The target is the penicillinase repressor from Eubacteriales. The binding site combines loops with neighboring helices and a few strand residues.

Target sequence: MVEHLTKSELAIMEVMWDQEDALTATEIIKVSGDKEWKNSSVHLLVNALLEKKFIEVVGFKKTTKNYARTFKPTMTREQYLTRKVLGHMQPEEKMNIYKKLLKEIDDPESLRDIKRNIDARLKVLANQ

Starting antibody Fv: VH: QVQLVQSGAEVKKPGSSVKVSCKASGGSFSSRPIHWVRQAPGQGLEWIGRINPRLGITNYNQKFKGRATITADKSTSTAYMELSSLRSEDTAVYYCARASNERPSNLLYWGQGTLVTVSS VL: QIQLTQSPSSLSASVGDRVTITCSASSSSIYFYWYQQKPGKAPKAWIYYTSNLQSGVPSRFSGSGSGTDYTLTISSLQPEDFATYYCQQRDFGSRTFGGGTKVEIK

Modelled complex:
């Protein structure tokens, strides 16, 4: 089960998942552009994400007067979405979701990539 | 689509510096960091460092901190790696590399490599 | 600073063999990758996020692992698979490559 993220908290996570760098709250604001939150709320949202353990402190960066904490995600976006969508589903319900997701894919190359990954997964399971 | 083209091979004397360039085309230069990776003859890959052109953030492998300087010029879509106080063990092929625009942040795009030879 | 121990450093195998390459990290991270490199060429991205095949990678390749221990497996080695394979771990700010495993024809 995955703890609930508010819309604004998820929006910060989406920004952070898109970055290769650990960011300060000010840098999160800088790369966000026009988002659903006001800049003044970013520190409260960051503290909430820390408490929920979706982000963690990595280090510190010197500012003009003090040091600011730098943060990184604790999980990938894919790990989060997988847990959120599938976390409390029965096996047959999961299968229905998988089938519907495949129908959303119109690009044959993407389907071929998925097939390659399915085949690789099957080989792993056959050797256990 | 993203292409990384590096400057040509260089021969240097010990104690000097080298500056290798990496020009990006076919995509937004600032959307992903540019990484530098080297490979000495017959040896493995070694990450040197990177630059995030949008935020101006640089990070270095501690082995090269103090000798390597990575910069970017957004107006020419070009990244640079300068290595000072060269030694013979710095002889290597130097690559620039960049992740894809998608969130799987492996290094998908690689330059052709620049051979730097350090000899007396 | 992350350290990656990749083993073996080289191996010889015949076409059709099952090949397993291991990589152990000094600390855990959620971002683990594999690259293939042929002589005279730049590395190619091969596996991302531990187990996902990059586009165009044959399904005989697979990746697995968690925490600090990761493997790349080739279920039935083909002639085009003779190359050097590198693991890579990243965190926010840095990347580290393993020492590489050269896969040679027996």
């Amino acid at each position: 089960m995955v703890e609930h993220l508010t819309k604004s908290e998820l929006a910060i996570m989406e920004v952070m998942w898109d970055q290769e760098d650990a960011l300060t709250a000010t840098e999160i604001i800088k790369v966000s552009g026009d988002k659903e939150w006001k800049n003044s709320s970013v520190h409260l949202l960051v503290n909430a994400l820390l408490e929920k353990k979706f982000i963690e402190v990595v280090g510190f960066k010197k500012t003009t007067k003090n040091y600011a904490r730098t943060f990184k995600p604790t999980m990938t976006r894919e790990q989060y979405l997988t847990r959120k969508v599938l976390g409390h589903m029965q096996p047959e319900e999961k299968m229905n979701i998988y089938k519907k997701l495949l129908k959303e894919i119109d690009d044959p190359e993407s389907l071929r990539d998925i097939k390659r990954n399915i085949d690789a997964r099957l080989k792993v399971l056959a050797n256990q | 689509q993203v292409q990384l083209v590096q400057s040509g091979a260089e021969v240097k004397k010990p104690g000097s510096s080298v500056k290798v360039s990496c020009k990006a085309s076919g995509g937004s230069f600032s959307s992903r960091p540019i990484h530098w990776v080297r490979q000495a003859p017959g040896q493995g890959l070694e990450w040197i460092g990177r630059i995030n052109p949008r935020l101006g953030i640089t990070n270095y492998n501690q082995k090269f901190k103090g000798r390597a300087t990575i910069t970017a010029d957004k107006s020419t879509s070009t990244a640079y790696m300068e290595l000072s106080s060269l030694r013979s063990e710095d002889t290597a092929v130097y690559y620039c590399a960049r992740a894809s625009n998608e969130r799987p942040s492996n290094l998908l795009y690689w330059g052709q490599g620049t051979l730097v030879t350090v000899s007396s | 600073q992350i350290q990656l121990t990749q083993s073996p450093s080289s191996l010889s195998a015949s076409v059709g063999d099952r090949v397993t390459i291991t990589c152990s990290a000094s600390s855990s991270s959620i971002y683990f990758y594999w690259y293939q490199q042929k002589p005279g060429k730049a590395p190619k991205a091969w596996i991302y996020y531990t187990s996902n095949l990059q586009s165009g990678v044959p399904s005989r390749f697979s990746g697995s692992g968690s925490g600090t221990d990761y493997t790349l497996t080739i279920s039935s080695l083909q002639p085009e698979d003779f190359a050097t394979y590198y693991c890579q771990q990243r965190d926010f700010g840095s990347r580290t490559f393993g020492g590489g495993t050269k896969v040679e024809i027996k």

All structures and binding outcomes here come from calculations on predicted interfaces, with nothing measured. Numbering runs sequentially along each chain.

At the start, the heavy-chain loops and light-chain CDR3 gather around the target's acidic Asp18, Glu20 and Asp21. Heavy-chain CDR2 also reaches target Lys30 and Val31, while the light chain meets target Thr76 and the helix bearing Arg116. Each variant is compared with the baseline, the best design so far.

## Light-chain position 55

What happens on changing light-chain serine 55 to asparagine?

Prediction: The calculation has no real preference, so the baseline stays. In CDR2, serine hydrogen-bonds to target Asp113, whereas asparagine rests against it. That particular bond appears dispensable.

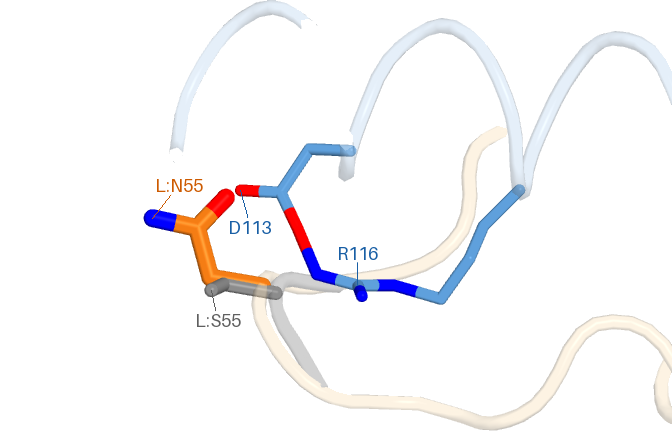
Light-chain serine 55 (gray) to asparagine (orange), with target Asp113 and Arg116 in blue. Throughout, dashed lines are the polar contacts of just the one model drawn; the description keeps to bonds found in a majority of the models.

## Heavy-chain position 57

How does heavy-chain isoleucine 57 to lysine fare?

Prediction: It is strongly disfavored by the calculation. This CDR2 isoleucine lies against target Asp21, but the variant cannot be placed reliably, leaving the cause unclear. A nearby acid does not guarantee that a positive charge will suit.

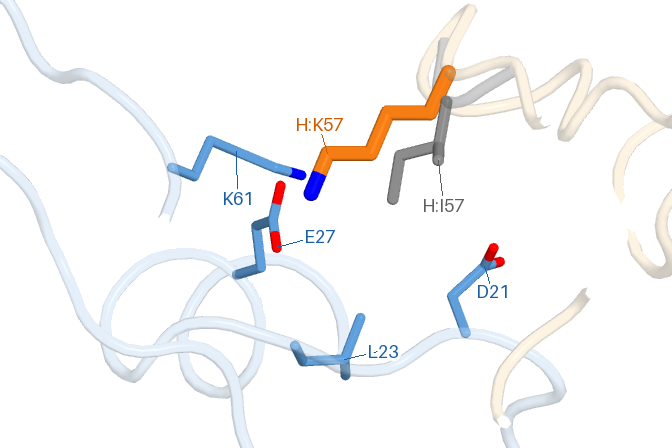
Heavy-chain isoleucine 57 to lysine, overlaid on the baseline pose near target Asp21, Glu27 and Lys61.

## Heavy-chain CDR2 and light-chain CDR3

What about heavy-chain isoleucine 57 and asparagine 59 both to tyrosine, with light-chain aspartate 91 to tryptophan and arginine 95 to histidine?

Prediction: The calculation disfavors the set. Heavy-chain position 57 shifts its contact from target Asp21 to Glu27, while heavy-chain Tyr59 stays marginal. Light-chain Trp91 meets target Lys72, but light-chain His95 lacks arginine's salt bridge to target Glu20. Other light-chain contacts also disappear, and no single change can be blamed.

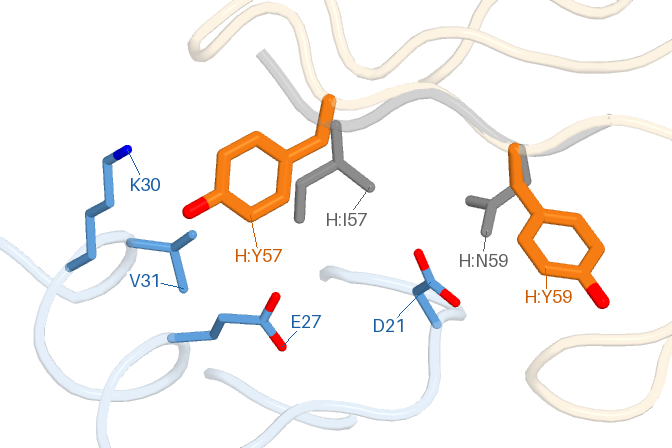
Heavy-chain isoleucine 57 and asparagine 59 to tyrosine near target Asp21 and Glu27, with the baseline overlaid on the new pose.

## Heavy-chain position 33

What follows from heavy-chain proline 33 to asparagine?

Prediction: This variant is favored and becomes the baseline. The CDR1 asparagine keeps proline's contact with target Glu20 and adds a hydrogen bond to Asp21. Proline cannot donate hydrogen bonds, so a donor plausibly suits this acidic loop better. Elsewhere, light-chain Tyr49 gains contact with target Thr76, while light-chain Gly93 loses its backbone bond to target Glu20.

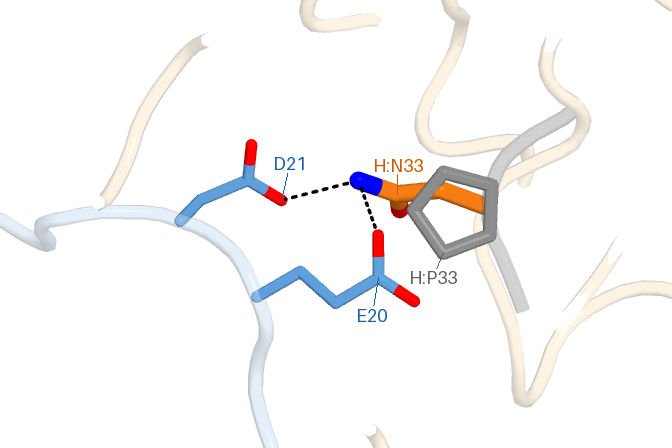
Heavy-chain proline 33 to asparagine, beside target Glu20 and Asp21.

## Heavy-chain position 55

Does heavy-chain leucine 55 to isoleucine make a difference?

Prediction: The two come out about even, and leucine stays. Both CDR2 side chains lie against target Glu27, Lys30 and Val31, suggesting that this helical surface accepts either branching pattern.

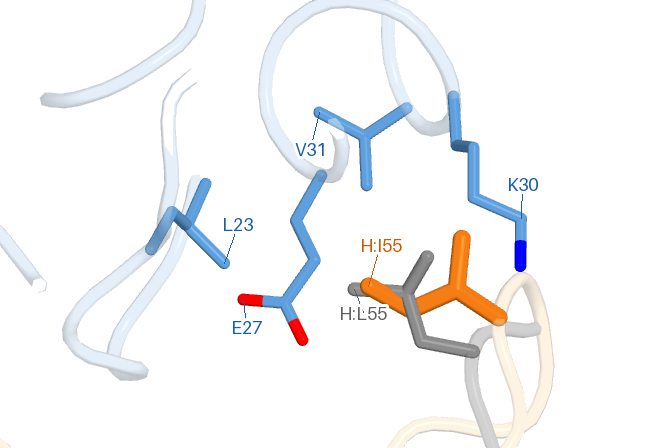
Heavy-chain leucine 55 to isoleucine, with target Glu27, Lys30 and Val31.

## Changes across four loops

How about heavy-chain arginine 32 to lysine, isoleucine 57 to leucine and proline 104 to valine, plus light-chain isoleucine 30 to valine?

Prediction: Together they are heavily disfavored. Heavy-chain Lys32 keeps the charge but loses arginine's salt bridge and hydrogen bond to target Asp18. Heavy-chain Val104 gives up proline's contacts with target Asp18 through Glu20, and light-chain Val30 only grazes target Thr76. Although heavy-chain Leu57 meets target Asp21, heavy-chain Asn33 and Asn52 stop bonding to it. Conservative changes can add up to considerable disruption.

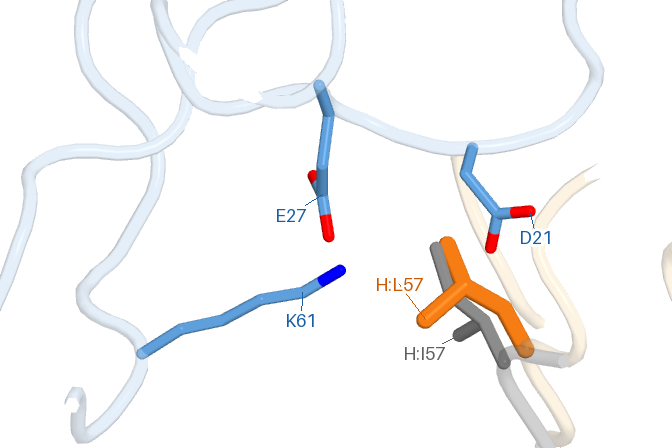
Heavy-chain isoleucine 57 to leucine, near target Asp21, Glu27 and Lys61.

## Light-chain position 93

What does light-chain glycine 93 to lysine do?

Prediction: It is neither favored nor disfavored, so glycine remains. In this baseline the CDR3 glycine only brushes target Glu20. Lysine hydrogen-bonds to the backbone of target Val58 and contacts around Glu20 rearrange, with no net benefit.

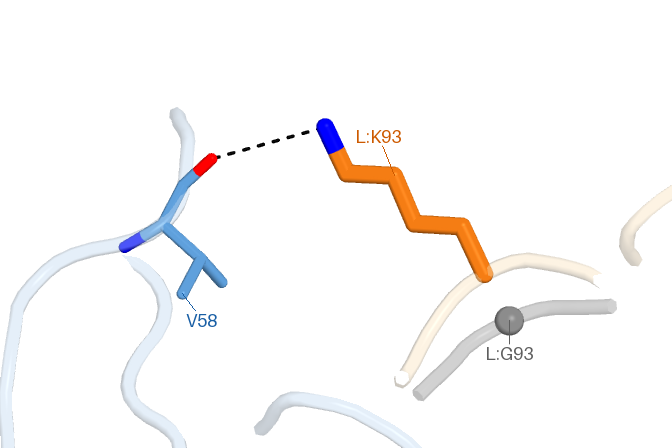
Light-chain glycine 93 to lysine, with target Val58.

## Both CDR2 loops and light-chain CDR3

What results from heavy-chain asparagine 52 to leucine and arginine 54 to tyrosine, with light-chain serine 55 to leucine and aspartate 91 to lysine?

Prediction: The calculation strongly disfavors this variant and finds no dependable placement. In the baseline, heavy-chain Arg54 meets target Val31 and light-chain Asp91 skims target Glu20. Leucine side chains cannot reproduce the hydrogen bonds from heavy-chain Asn52 to target Asp21 or light-chain Ser55 to target Asp113. The former may matter more, since the latter was lost earlier without cost.

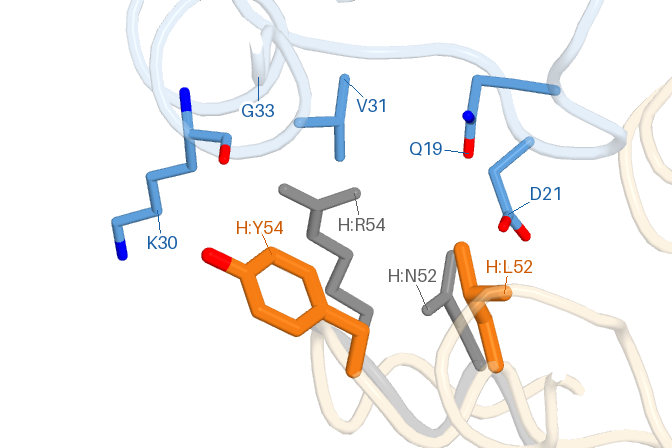
Heavy-chain arginine 54 to tyrosine and asparagine 52 to leucine, overlaid on the baseline pose near target Asp21, Lys30 and Val31.

## Light-chain position 90

How does light-chain arginine 90 to phenylalanine compare?

Prediction: The calculation favors phenylalanine, which is carried forward. Arginine hardly reaches target Glu20 from this CDR3 position, whereas the ring sits against it. Light-chain Asp91 gains a salt bridge to target Lys72, and light-chain Gly93 recovers its backbone bond to target Glu20. The ring may help seat the loop by covering glutamate's nonpolar carbons.

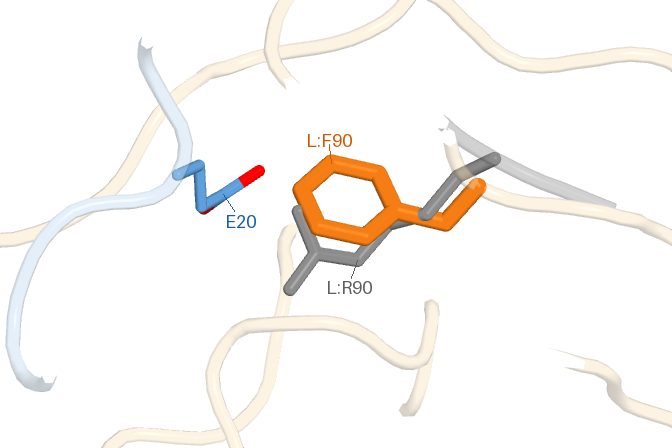
Light-chain arginine 90 to phenylalanine, beside target Glu20.

## Light-chain position 93 again

On this baseline, what comes of light-chain glycine 93 to leucine?

Prediction: Leucine is disfavored. It reaches target Val58, but the backbone bond to target Glu20 disappears, as does the neighboring salt bridge to target Lys72. Glycine may permit the loop shape these bonds need. The tolerated lysine entered a baseline that lacked both.

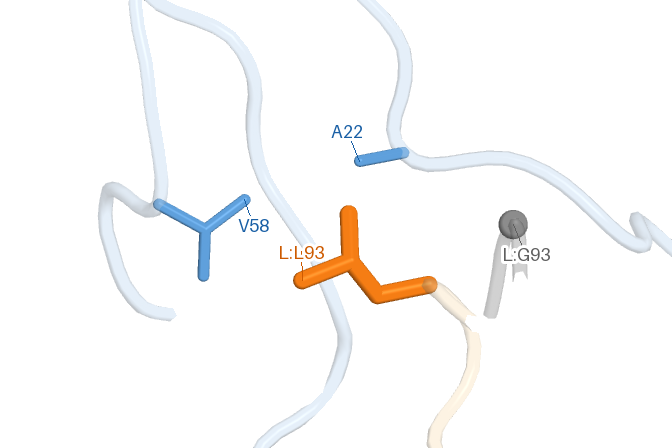
Light-chain glycine 93 to leucine near target Ala22 and Val58, with the baseline overlaid on the new pose.

## Light-chain position 49

What is the effect of light-chain tyrosine 49 to asparagine?

Prediction: The change is disfavored by the calculation. The CDR2 tyrosine leans on target Thr76, while asparagine only skims Glu78. The smaller side chain probably cannot fill the same space.

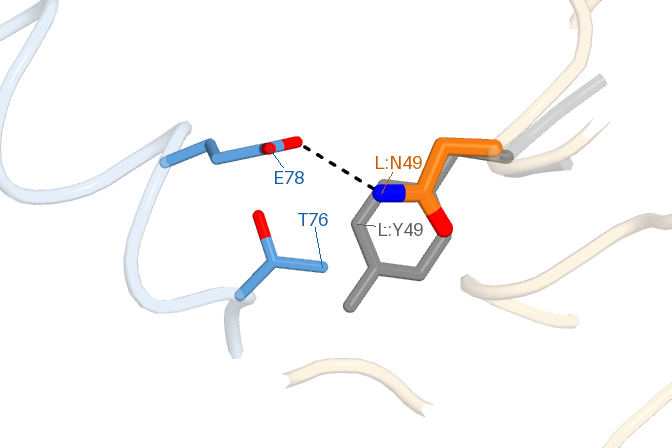
Light-chain tyrosine 49 to asparagine, with target Thr76 and Glu78.

## Heavy-chain CDR2 and the light-chain loops

What happens with heavy-chain arginine 50 to glutamine, plus light-chain tyrosine 31 to tryptophan, serine 51 to glycine and phenylalanine 92 to threonine?

Prediction: The set is disfavored by a wide margin, and its placement is uncertain. Heavy-chain Arg50 normally forms a salt bridge with target Asp21, and light-chain Phe92 spans target Asp21, Ala22, Lys72 and Pro73. Losing the charge or the ring could be costly. Neither can be separated from altering light-chain Tyr31, against target Thr76, or light-chain Ser51, near target Asn117.

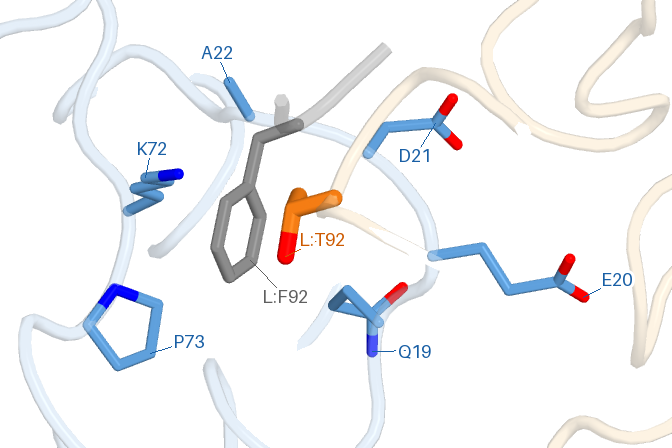
Light-chain phenylalanine 92 to threonine, with target Asp21, Ala22, Lys72 and Pro73.

## Four light-chain positions

How do light-chain isoleucine 30 to proline, tyrosine 49 to phenylalanine, leucine 53 to valine and phenylalanine 90 to tyrosine fare together?

Prediction: The calculation disfavors them. Light-chain Pro30 trades target Met75 for Gln79, and light-chain Phe49 loses target Thr76. Light-chain Val53 keeps a backbone bond to target Asn117 but lacks leucine's packing along that helix. Reduced packing may outweigh the new hydrogen bond from light-chain Tyr90 to the backbone of target Glu20.

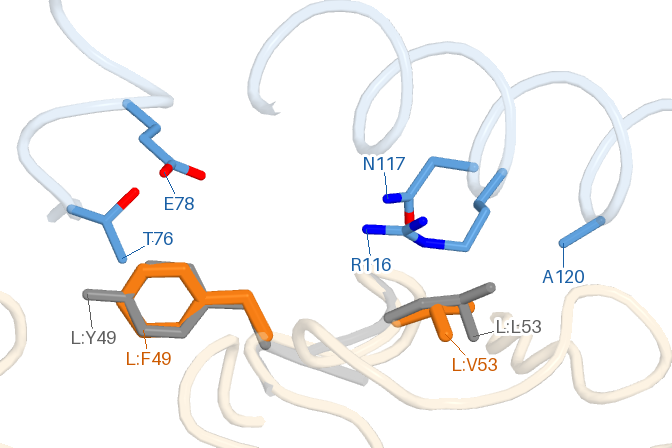
Light-chain leucine 53 to valine and tyrosine 49 to phenylalanine, with target Thr76, Arg116, Asn117 and Ala120.

## Heavy-chain CDR2 and both CDR3 loops

What about heavy-chain arginine 54 to tyrosine, asparagine 59 to histidine and glutamate 102 to serine, with light-chain arginine 95 to serine?

Prediction: This combination is favored, and all four changes enter the baseline. Heavy-chain Tyr54 keeps contact with target Val31, extends it to Lys30 and hydrogen-bonds to that lysine's backbone. Heavy-chain His59 just reaches target Asp21, while heavy-chain position 102 has no consistent contact before or after.

Light-chain Ser95 gives up the salt bridge to target Glu20, but heavy-chain Arg50 and Ser105 gain hydrogen bonds to that residue. Salt bridges to target Asp18 and Lys72 also go. The new packing and hydrogen bonds may compensate, though no change earns the credit alone.

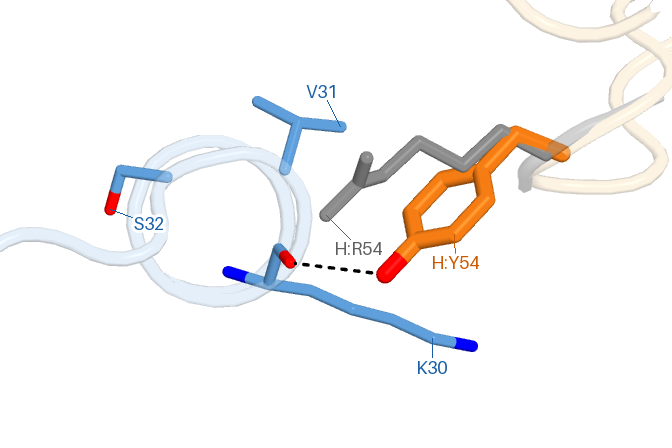
Heavy-chain arginine 54 to tyrosine, beside target Lys30, Val31 and Ser32.

## Heavy-chain position 32

What does heavy-chain arginine 32 to valine bring?

Prediction: Valine is disfavored. Even without its salt bridge, the CDR1 arginine hydrogen-bonds to the backbone of target Asp18 and lies along Glu20. Valine only grazes Glu20, suggesting that reach and hydrogen bonding matter here.

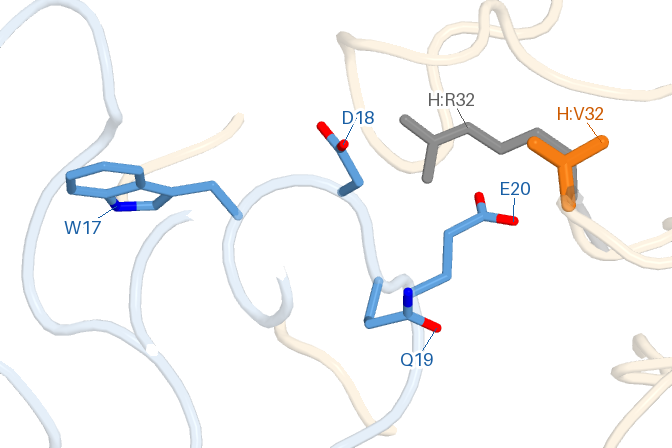
Heavy-chain arginine 32 to valine, with target Asp18 and Glu20.

## Heavy-chain CDR1 and CDR3, light-chain CDR2

What follows from heavy-chain asparagine 33 to tyrosine, histidine 35 to lysine and alanine 99 to histidine, plus light-chain tyrosine 49 to arginine?

Prediction: The calculation strongly disfavors the variant, yielding no trustworthy arrangement. In the baseline, heavy-chain Asn33 bonds to target Glu20 and Asp21, heavy-chain His35 bonds to Glu20, and heavy-chain Ala99 sits just beside it. Larger residues may crowd this network, and the light-chain change removes the ring against target Thr76, but the cause remains unresolved.

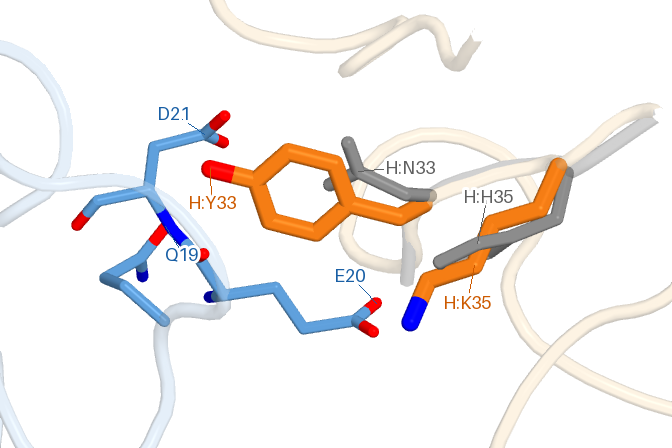
Heavy-chain asparagine 33 to tyrosine and histidine 35 to lysine, overlaid on the baseline pose near target Glu20 and Asp21.

## The resulting design

The best design is strongly favored over the start by the calculation. It carries heavy-chain Asn33, Tyr54, His59 and Ser102, with light-chain Phe90 and Ser95.

Final sequence: VH: QVQLVQSGAEVKKPGSSVKVSCKASGGSFSSRNIHWVRQAPGQGLEWIGRINPYLGITHYNQKFKGRATITADKSTSTAYMELSSLRSEDTAVYYCARASNSRPSNLLYWGQGTLVTVSS VL: QIQLTQSPSSLSASVGDRVTITCSASSSSIYFYWYQQKPGKAPKAWIYYTSNLQSGVPSRFSGSGSGTDYTLTISSLQPEDFATYYCQQFDFGSSTFGGGTKVEIK

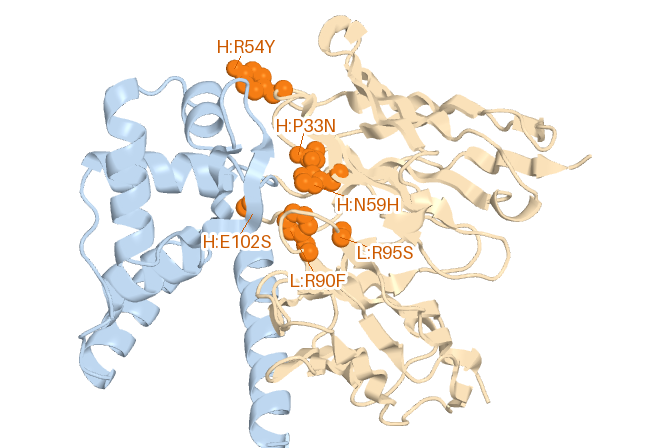
The final complex, with the target pale blue, the binder pale orange and side chains that differ from the start as orange spheres.

## What this target wants

The predictions favor surrounding target Asp18, Glu20 and Asp21 with well-placed hydrogen-bond donors: heavy-chain Arg32, Asn33, His35, Arg50 and Asn52. Aromatic light-chain Phe90 and Phe92 add packing on the same loop, with glycine preferred over leucine at light-chain position 93. Positive charge alone is a poor guide, since the favored changes remove three arginines.

Around this center, the predictions favor substantial aromatic or aliphatic side chains. Heavy-chain Tyr54 and a leucine or isoleucine at position 55 cover target Lys30 and Val31. Light-chain Ile30, Tyr31 and Tyr49 gather on target Thr76, and light-chain Leu53 lies along the target's Arg116 helix.

The clearest changes to avoid are lysine at heavy-chain 57, valine at heavy-chain 32, asparagine at light-chain 49 and leucine at light-chain 93, each disfavored alone. Every combination that replaces one of the five heavy-chain donors is strongly disfavored, so the predictions support keeping that network intact.